Substitutions in an antibody Fv against a Sphingobium DUF3168 protein

The starting design is an antibody Fv modelled across two helical stretches and the neighbouring loops of a DUF3168 domain-containing protein from Sphingobium. The structures and binding outcomes here are all predictions, with no affinity measurements behind them.

Target, possibly a single domain: MEADLIARLLADAGLAALIGNRVTPVSRVQGEALPALTLTKVAPGRAYTFSGADGTHGTLMQFDAWALSAAAAKAVATALTAILETPATSGGTIFGMSFLQSERDGHEDVPGVGTVFRVSADFLIWWQPL

Starting design, numbered sequentially along each chain: VH: QVQLVQSGAEVKKPGASVKVSCKASGYTFTSYWIHWVRQAPGQGLEYMGWINPNSGRTNYAQKFQGRVTMTRDTSISTVYMEVRRLRSDDTAVYYCATFIDFSDVWGQGTLVTVSS VL: DIVMTQSPSSLSASVGDRVTITCRASQNIYTLLHWYQHEPGKAPKLLIYAADILQGGVTSRFSGSGSGTDFTLTISTLQPEDFATYYCLQFVSQTYTFGGGTKVDIK

Modelled complex:
Amino acid sequence: MEADLIARLLADAGLAALIGNRVTPVSRVQGEALPALTLTKVAPGRAYTFSGADGTHGTLMQFDAWALSAAAAKAVATALTAILETPATSGGTIFGMSFLQSERDGHEDVPGVGTVFRVSADFLIWWQPL
Amino acid sequence: QVQLVQSGAEVKKPGASVKVSCKASGYTFTSYWIHWVRQAPGQGLEYMGWINPNSGRTNYAQKFQGRVTMTRDTSISTVYMEVRRLRSDDTAVYYCATFIDFSDVWGQGTLVTVSS
Amino acid sequence: DIVMTQSPSSLSASVGDRVTITCRASQNIYTLLHWYQHEPGKAPKLLIYAADILQGGVTSRFSGSGSGTDFTLTISTLQPEDFATYYCLQFVSQTYTFGGGTKVDIK
């Protein structure tokens, strides 16, 4: 599922116009260019994935949009939202409409770079194997 | 500096083909997509499609499906756009463009004239 | 395909006027719309990206607003150099779409 989701994001022309190919799992590699998008399974406790009777799964994921301005980080998060709210098939995974669960803004000061802005968005990703 | 430099103006007859080049410099060629846009005299801007230089994948606007082919040569950081079976209404200035991190860079444009 | 309907197709205004140009998308495009200024013989110039973010180096007389299907470009105080044609561009779908353009003539 995760690899197919990353491939889906990398294939989107709208997101590519904002961040190029800078979609990476887990955390941003120090020194990589901005803007960028990172993604992580959200793990409060032990349950990341829910399964329905029809073989459909829900996986809770956090996406972080990183940029050098708050407005730019928001634009990346909006492009992500447009992708995730659209059903699609990528590789061996069928994705349903996935909706924002929570969103929060942040920033941090990075030595040598300055203030880096973040929009963190939690999505429940609906998917099933092809 | 980031630049896109296009090939020179072309004059073609109806039914011929034209191939316009777009050479990129000043950035990592394979990291950003190349888009093609045209403007016929007295008309608005018309989106033609894109190529991903890393994979060679393309997408064409519906109007151009079957007549347009985009290719790239990564060894010389160049994209090509070919229009086949030219008609007089293909007379236009053709632009390549790229979007880099909330910024855009455009080629200088290539006038293609289709006349009998 | 997403159709972008831009209006008006042309307008005339005096220096100092507030000018408003609209685009309507045939479906939800969120805020994923650019505004361009275009003069014949030159490449298009990006003014506003993602509906409301002013491009660096562009005068603050330009502003954008809207989301979903209805979008607006505003020139707060029209200047002689603003004589041009303006285009919206959606970038939600894999195939981008321009609006038909709005030609702004200075009276």

The heavy chain covers the target's alanine-rich stretch from Ala11 to Leu18, forms a salt bridge with its Arg22 and reaches its Ala72 and Ala75. The light chain lies along the target helix from Ala71 to Glu85, while its CDR3 meets target Asp12 to Gly14.

Step 1. Heavy-chain phenylalanine 102, resting against target Leu18, Pro35, Ala72, Ala75 and Val76, goes to methionine. Light-chain tyrosine 30, which lies on target Thr78 and Ala82 and hydrogen-bonds to Glu85, goes to phenylalanine. Predicted affinity is much lower, and no reliable binding arrangement emerges. Phenylalanine lacks the hydroxyl that bonds to Glu85, a plausible cost, though the methionine may contribute.

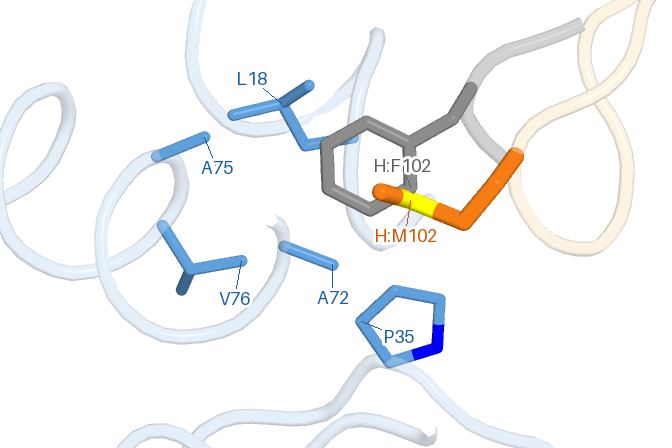
Heavy-chain phenylalanine 102 to methionine near target Leu18, Pro35 and Ala75, with the old side chain gray, the new one orange and target residues blue. Each close-up shows one of several predicted models, with close polar atoms joined by dashes; the discussion ignores those that don't recur across predictions.

Step 2. Heavy-chain aspartate 101, the partner of target Arg22, becomes proline. Light-chain tyrosine 96, hydrogen-bonded to the backbone of target Ala13, becomes tryptophan. The pair is predicted to destabilize the complex severely, leaving its geometry uncertain. Proline removes the charge facing Arg22, and tryptophan may fit poorly where the tyrosine hydroxyl bonded.

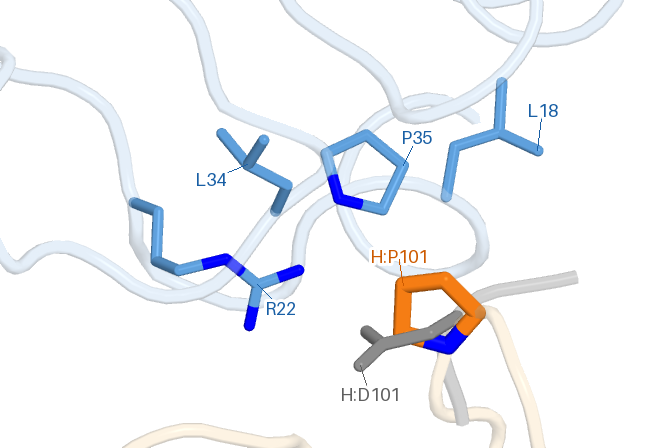
Heavy-chain aspartate 101 to proline near target Arg22 and Pro35.

Step 3. Heavy-chain tyrosine 32, which touches target Gly20 and hydrogen-bonds to Arg22, changes to threonine. Light-chain threonine 31, just grazing target Thr78, changes to arginine. The predicted effect is negative. The Fv cannot be placed with confidence, so either the shorter threonine or the long, charged arginine could be responsible.

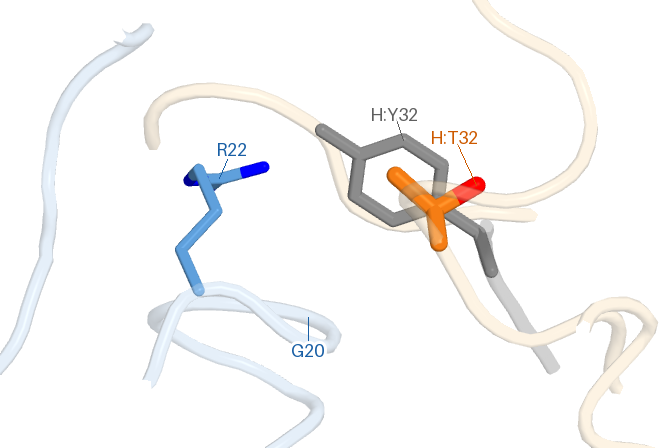
Heavy-chain tyrosine 32 to threonine near target Gly20 and Arg22.

Step 4. The substitutions are heavy-chain aspartate 101 to asparagine, opposite target Arg22, and light-chain tyrosine 30 to arginine, opposite target Glu85. Predicted affinity is far lower, with no dependable model of the contacts. Asparagine keeps aspartate's shape but not its charge. Arginine could in principle pair with Glu85, but has no ring to lay on the helix.

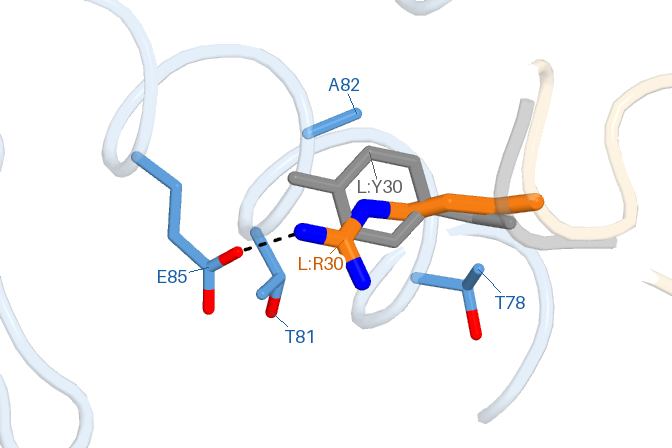
Light-chain tyrosine 30 to arginine near target Thr78, Ala82 and Glu85.

Step 5. Heavy-chain tryptophan 50, which covers target Ala13, becomes glycine, and light-chain threonine 31, at the edge of target Thr78, becomes histidine. The predicted effect is strongly negative and the docking is unresolved. Removing the whole side chain probably uncovers Ala13, though the histidine's share is unknown.

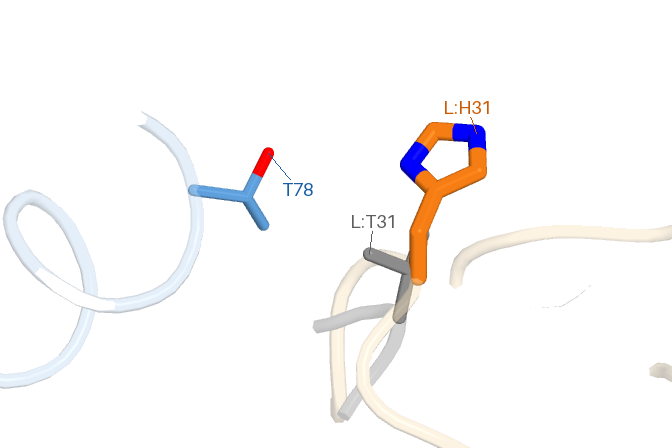
Light-chain threonine 31 to histidine near target Thr78.

Step 6. Heavy-chain tryptophan 33, lying over target Ala11, Asp12, Ala13 and Ala16, goes to phenylalanine. Light-chain tyrosine 30, on the other target helix, goes to serine. Together they are predicted to destabilize the complex greatly, and no trustworthy placement results. Phenylalanine preserves an aromatic face, whereas serine is probably too short to cover the helix or reach target Glu85.

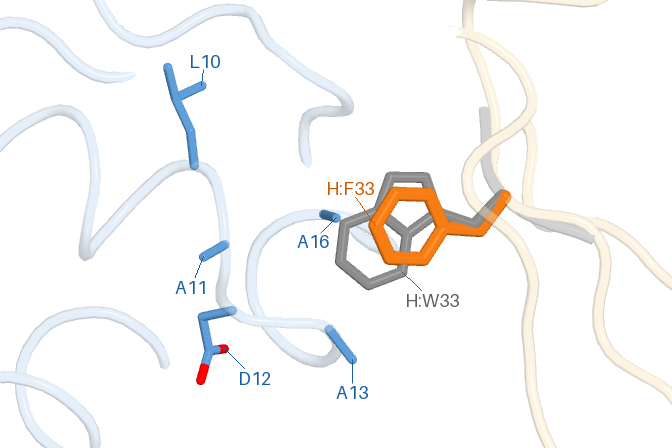
Heavy-chain tryptophan 33 to phenylalanine near target Ala11, Asp12, Ala13 and Ala16, with the variant laid onto the earlier design's pose.

Step 7. Light-chain tyrosine 30, bonded to target Glu85, and light-chain isoleucine 53, touching target Ala71, both become leucine. Predicted affinity is again much lower, with the binding mode undefined. Leucine offers nonpolar surface but no hydrogen bond for Glu85, and its different branching may also matter at position 53.

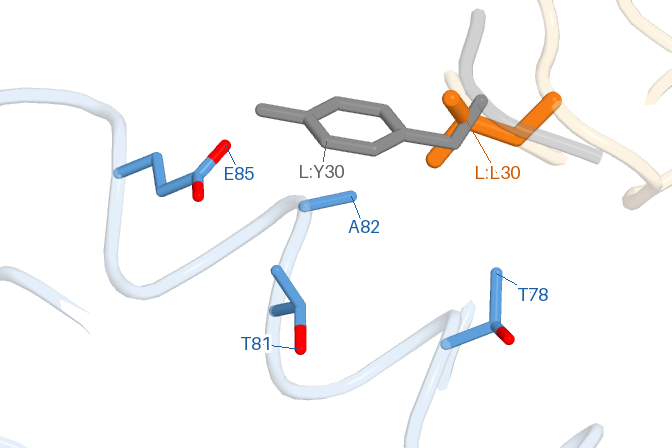
Light-chain tyrosine 30 to leucine near target Thr78, Ala82 and Glu85.

Step 8. Leucine replaces both heavy-chain phenylalanine 102, between target Leu18, Pro35 and Ala75, and light-chain isoleucine 53, beside target Ala71. The predicted effect is large and negative. Both substitutions keep hydrophobic character, and without a reliable structure the contacts offer no explanation.

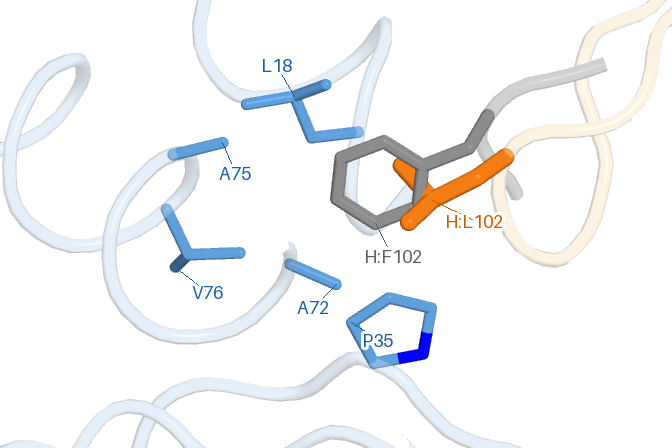
Heavy-chain phenylalanine 102 to leucine near target Leu18, Pro35 and Ala75.

Step 9. Light-chain tyrosine 30, facing target Glu85, changes to arginine. Light-chain glutamine 94, hydrogen-bonded to target Asp12 and the Ala13 backbone, changes to serine. Predicted affinity is far lower and the orientation is uncertain. Arginine 30 also appears in step 4 with a different partner, making it the likelier cause.

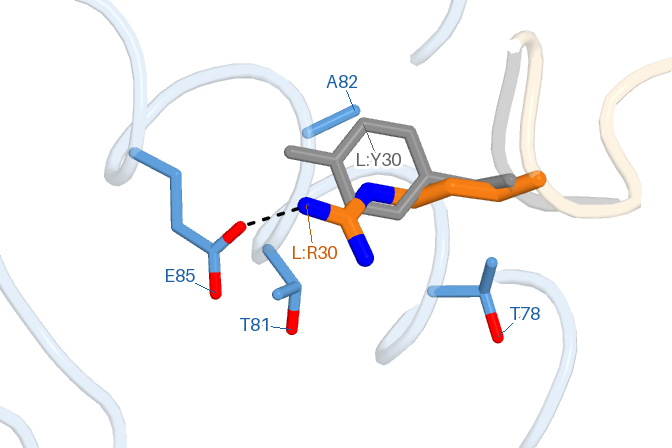
Light-chain tyrosine 30 to arginine beside target Thr78, Thr81, Ala82 and Glu85.

Step 10. Heavy-chain tyrosine 32, against target Gly20 and Arg22, becomes glutamine, and heavy-chain tryptophan 33, over target Ala11 to Ala16, becomes phenylalanine. Predicted affinity is higher, and this variant becomes the current lead. Phe33 covers the same residues as tryptophan, while Gln32 only brushes target Ala16 and Gly20. The tyrosine's bond to Arg22 goes, as does the light-chain Gln94 bond to target Ala13, so the contacts do not explain the gain. Tolerance of Phe33 here points to serine 30 as the problem in step 6.

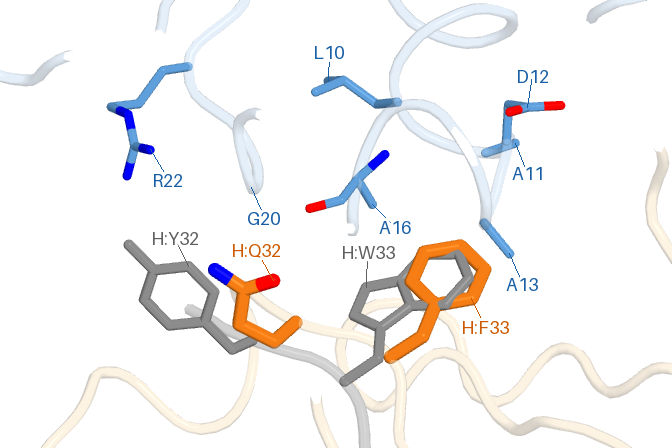
Heavy-chain tryptophan 33 to phenylalanine and tyrosine 32 to glutamine near target Ala13, Ala16, Gly20 and Arg22.

Step 11. Heavy-chain histidine 35, in marginal contact with target Ala13, and light-chain tyrosine 30, bonded to target Glu85, both go to phenylalanine. Against the current lead, the predicted effect is strongly negative, with no credible docking. As in step 1, the missing hydroxyl is suspect, although a larger ring at position 35 could also crowd its neighbours.

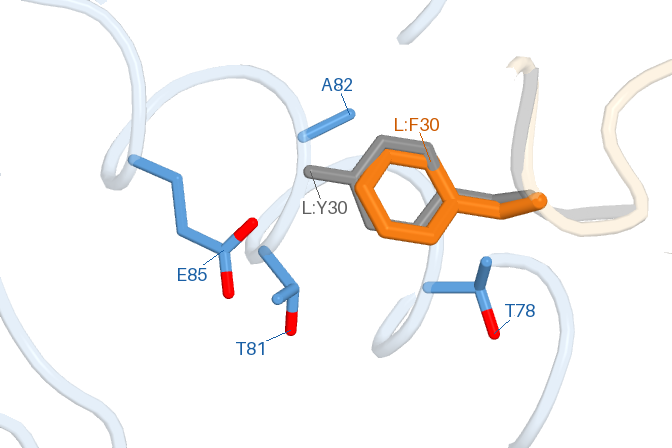
Light-chain tyrosine 30 to phenylalanine near target Thr78, Ala82 and Glu85.

Step 12. Heavy-chain tryptophan 50, on target Ala13, becomes tyrosine, and heavy-chain serine 55, which has no consistent target contact, becomes asparagine. These are predicted to stabilize the complex, and both are carried forward. Tyr50 still covers Ala13 and Asn55 remains unengaged. A smaller ring seems sufficient over an alanine, but the unchanged contacts do not reveal which substitution helps.

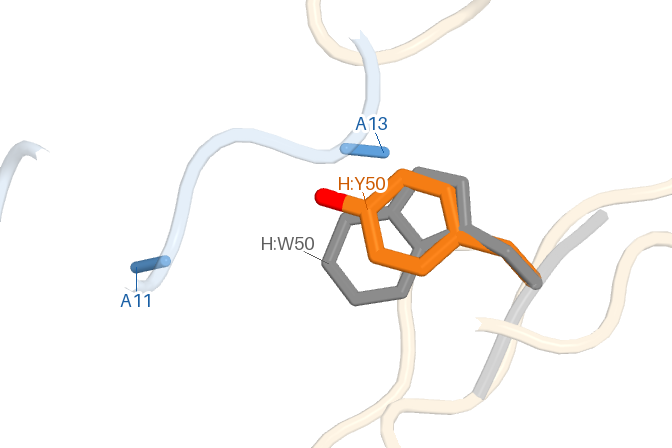
Heavy-chain tryptophan 50 to tyrosine near target Ala11 and Ala13.

Step 13. Heavy-chain phenylalanine 102, against target Leu18, Pro35, Ala72 and Ala75, goes to proline. Light-chain glutamine 94, bonded to target Asp12, goes to asparagine. The predicted effect is positive, and the current lead takes both. Pro102 makes no lasting target contact, and heavy-chain Phe99 leaves target Ala17. Light-chain Asn94 bonds to the target's Ala13 backbone instead of Asp12, and heavy-chain Gln32 gains a bond to its Ala16 backbone. Proline may restrain the loop in a useful shape, which methionine and leucine would not, but its effect is not isolated.

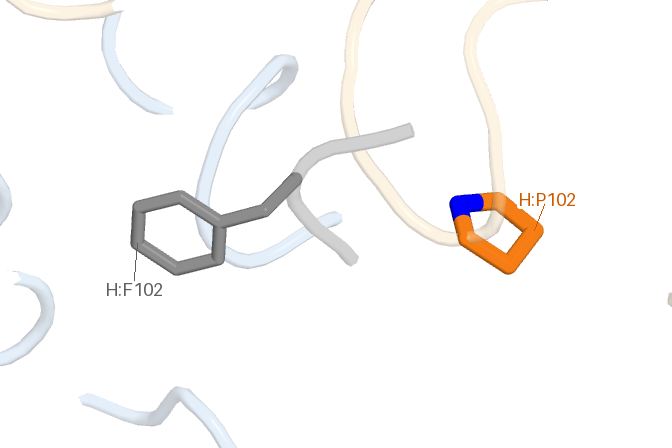
Heavy-chain phenylalanine 102 to proline, with the old binder laid onto the new pose and no target residue close enough to draw.

Step 14. Heavy-chain aspartate 101 becomes tryptophan. In the current lead it pairs with target Arg22, touches Leu18 and bonds backbone to backbone with Ala17. Light-chain threonine 31, skimming target Thr78, becomes tyrosine. Predicted affinity is much lower. Trp101 keeps the backbone bond and rests on Ala17, but the salt bridge and the heavy-chain Gln32 bond to target Ala16 disappear. Light-chain Tyr31 gains bonds to target Thr78 and the Lys74 backbone, and light-chain Ser93 to the target's Ala82 backbone. These apparently cannot offset the lost charge pair.

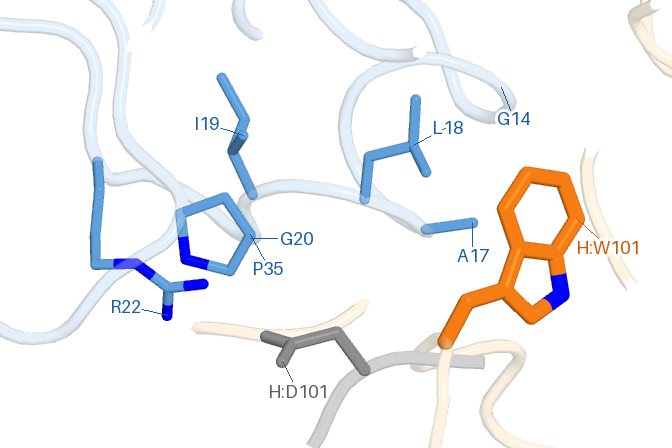
Heavy-chain aspartate 101 to tryptophan near target Ala17, Leu18 and Arg22.

Step 15. Heavy-chain isoleucine 100, against target Ala17 and Leu18, changes to phenylalanine. Light-chain asparagine 94, bonded to the target's Ala13 backbone, changes to glycine. Predicted affinity is essentially unchanged, and the current lead stays. Phe100 touches only Ala17, and Gly94 loses contact. Both positions seem tolerant, unless opposing effects cancel.

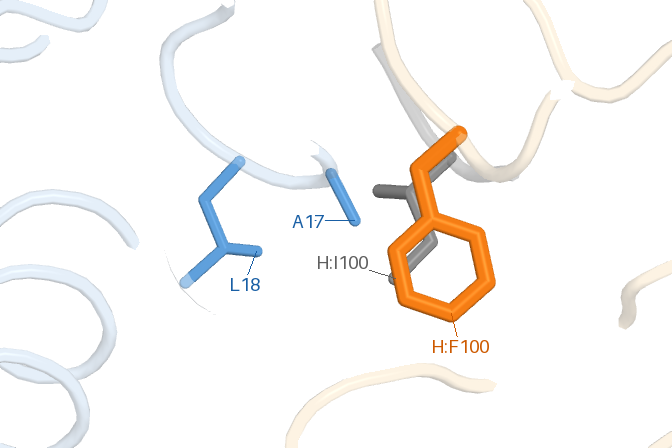
Heavy-chain isoleucine 100 to phenylalanine near target Ala17 and Leu18.

Step 16. Heavy-chain aspartate 101, paired with target Arg22, goes to leucine, and light-chain leucine 32, on target Thr78 and Ala79, goes to serine. The pair is predicted to destabilize the complex heavily. Leu101 keeps the backbone bond and touches target Ala17 and Leu18, but cannot form the salt bridge. Light-chain Ser32 loses contact with the helix, and heavy-chain Gln32 loses its bond to target Ala16. The lost charge and lost nonpolar cover probably both count.

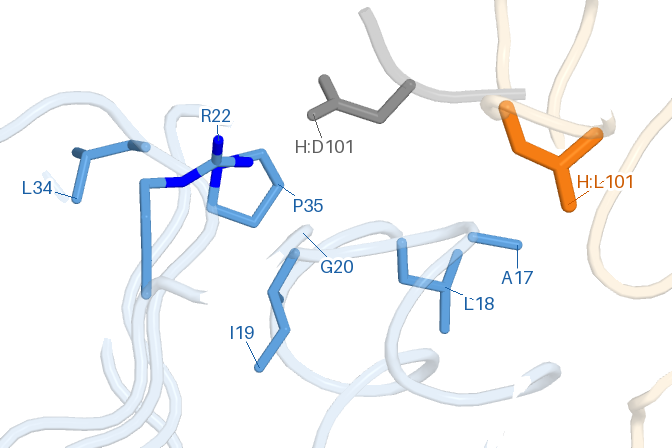
Heavy-chain aspartate 101 to leucine near target Ala17, Leu18 and Arg22.

The best design is the one from step 13, with a confidently modelled interface and much higher predicted affinity than the start. It carries heavy-chain Gln32, Phe33, Tyr50, Asn55 and Pro102, and light-chain Asn94.

Final design: VH: QVQLVQSGAEVKKPGASVKVSCKASGYTFTSQFIHWVRQAPGQGLEYMGYINPNNGRTNYAQKFQGRVTMTRDTSISTVYMEVRRLRSDDTAVYYCATFIDPSDVWGQGTLVTVSS VL: DIVMTQSPSSLSASVGDRVTITCRASQNIYTLLHWYQHEPGKAPKLLIYAADILQGGVTSRFSGSGSGTDFTLTISTLQPEDFATYYCLQFVSNTYTFGGGTKVDIK

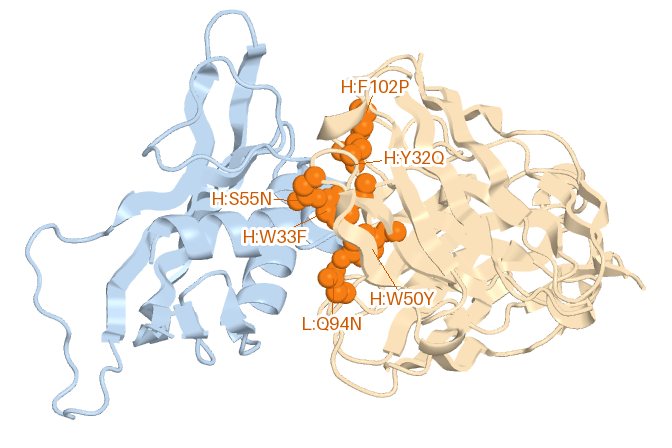
The whole final complex, with the target pale blue, the binder pale orange and side chains that differ from the start as orange spheres.

The predictions favor an aspartate at heavy-chain 101 facing target Arg22, and a tyrosine at light-chain 30 lying on the target helix and bonding to Glu85. Every variant replacing either fares far worse, although each also carries another substitution.

Over the target's alanine-rich stretch, they favor modest aromatic rings at heavy-chain 33 and 50, light-chain Phe91 and a hydrophobic side chain at heavy-chain 100. Heavy-chain Gln32 and light-chain Tyr96 bond to the exposed target backbone there, as does the seemingly dispensable light-chain Asn94. Light-chain Leu32 and Ile53 give the other helix nonpolar cover, and heavy-chain 102 can be a proline that makes no steady contact.

Above all, the predictions argue against removing the charge at heavy-chain 101 or the tyrosine at light-chain 30. Less firmly, they disfavor glycine at heavy-chain 50, larger residues at light-chain 31, serine at light-chain 32 and leucine at light-chain 53.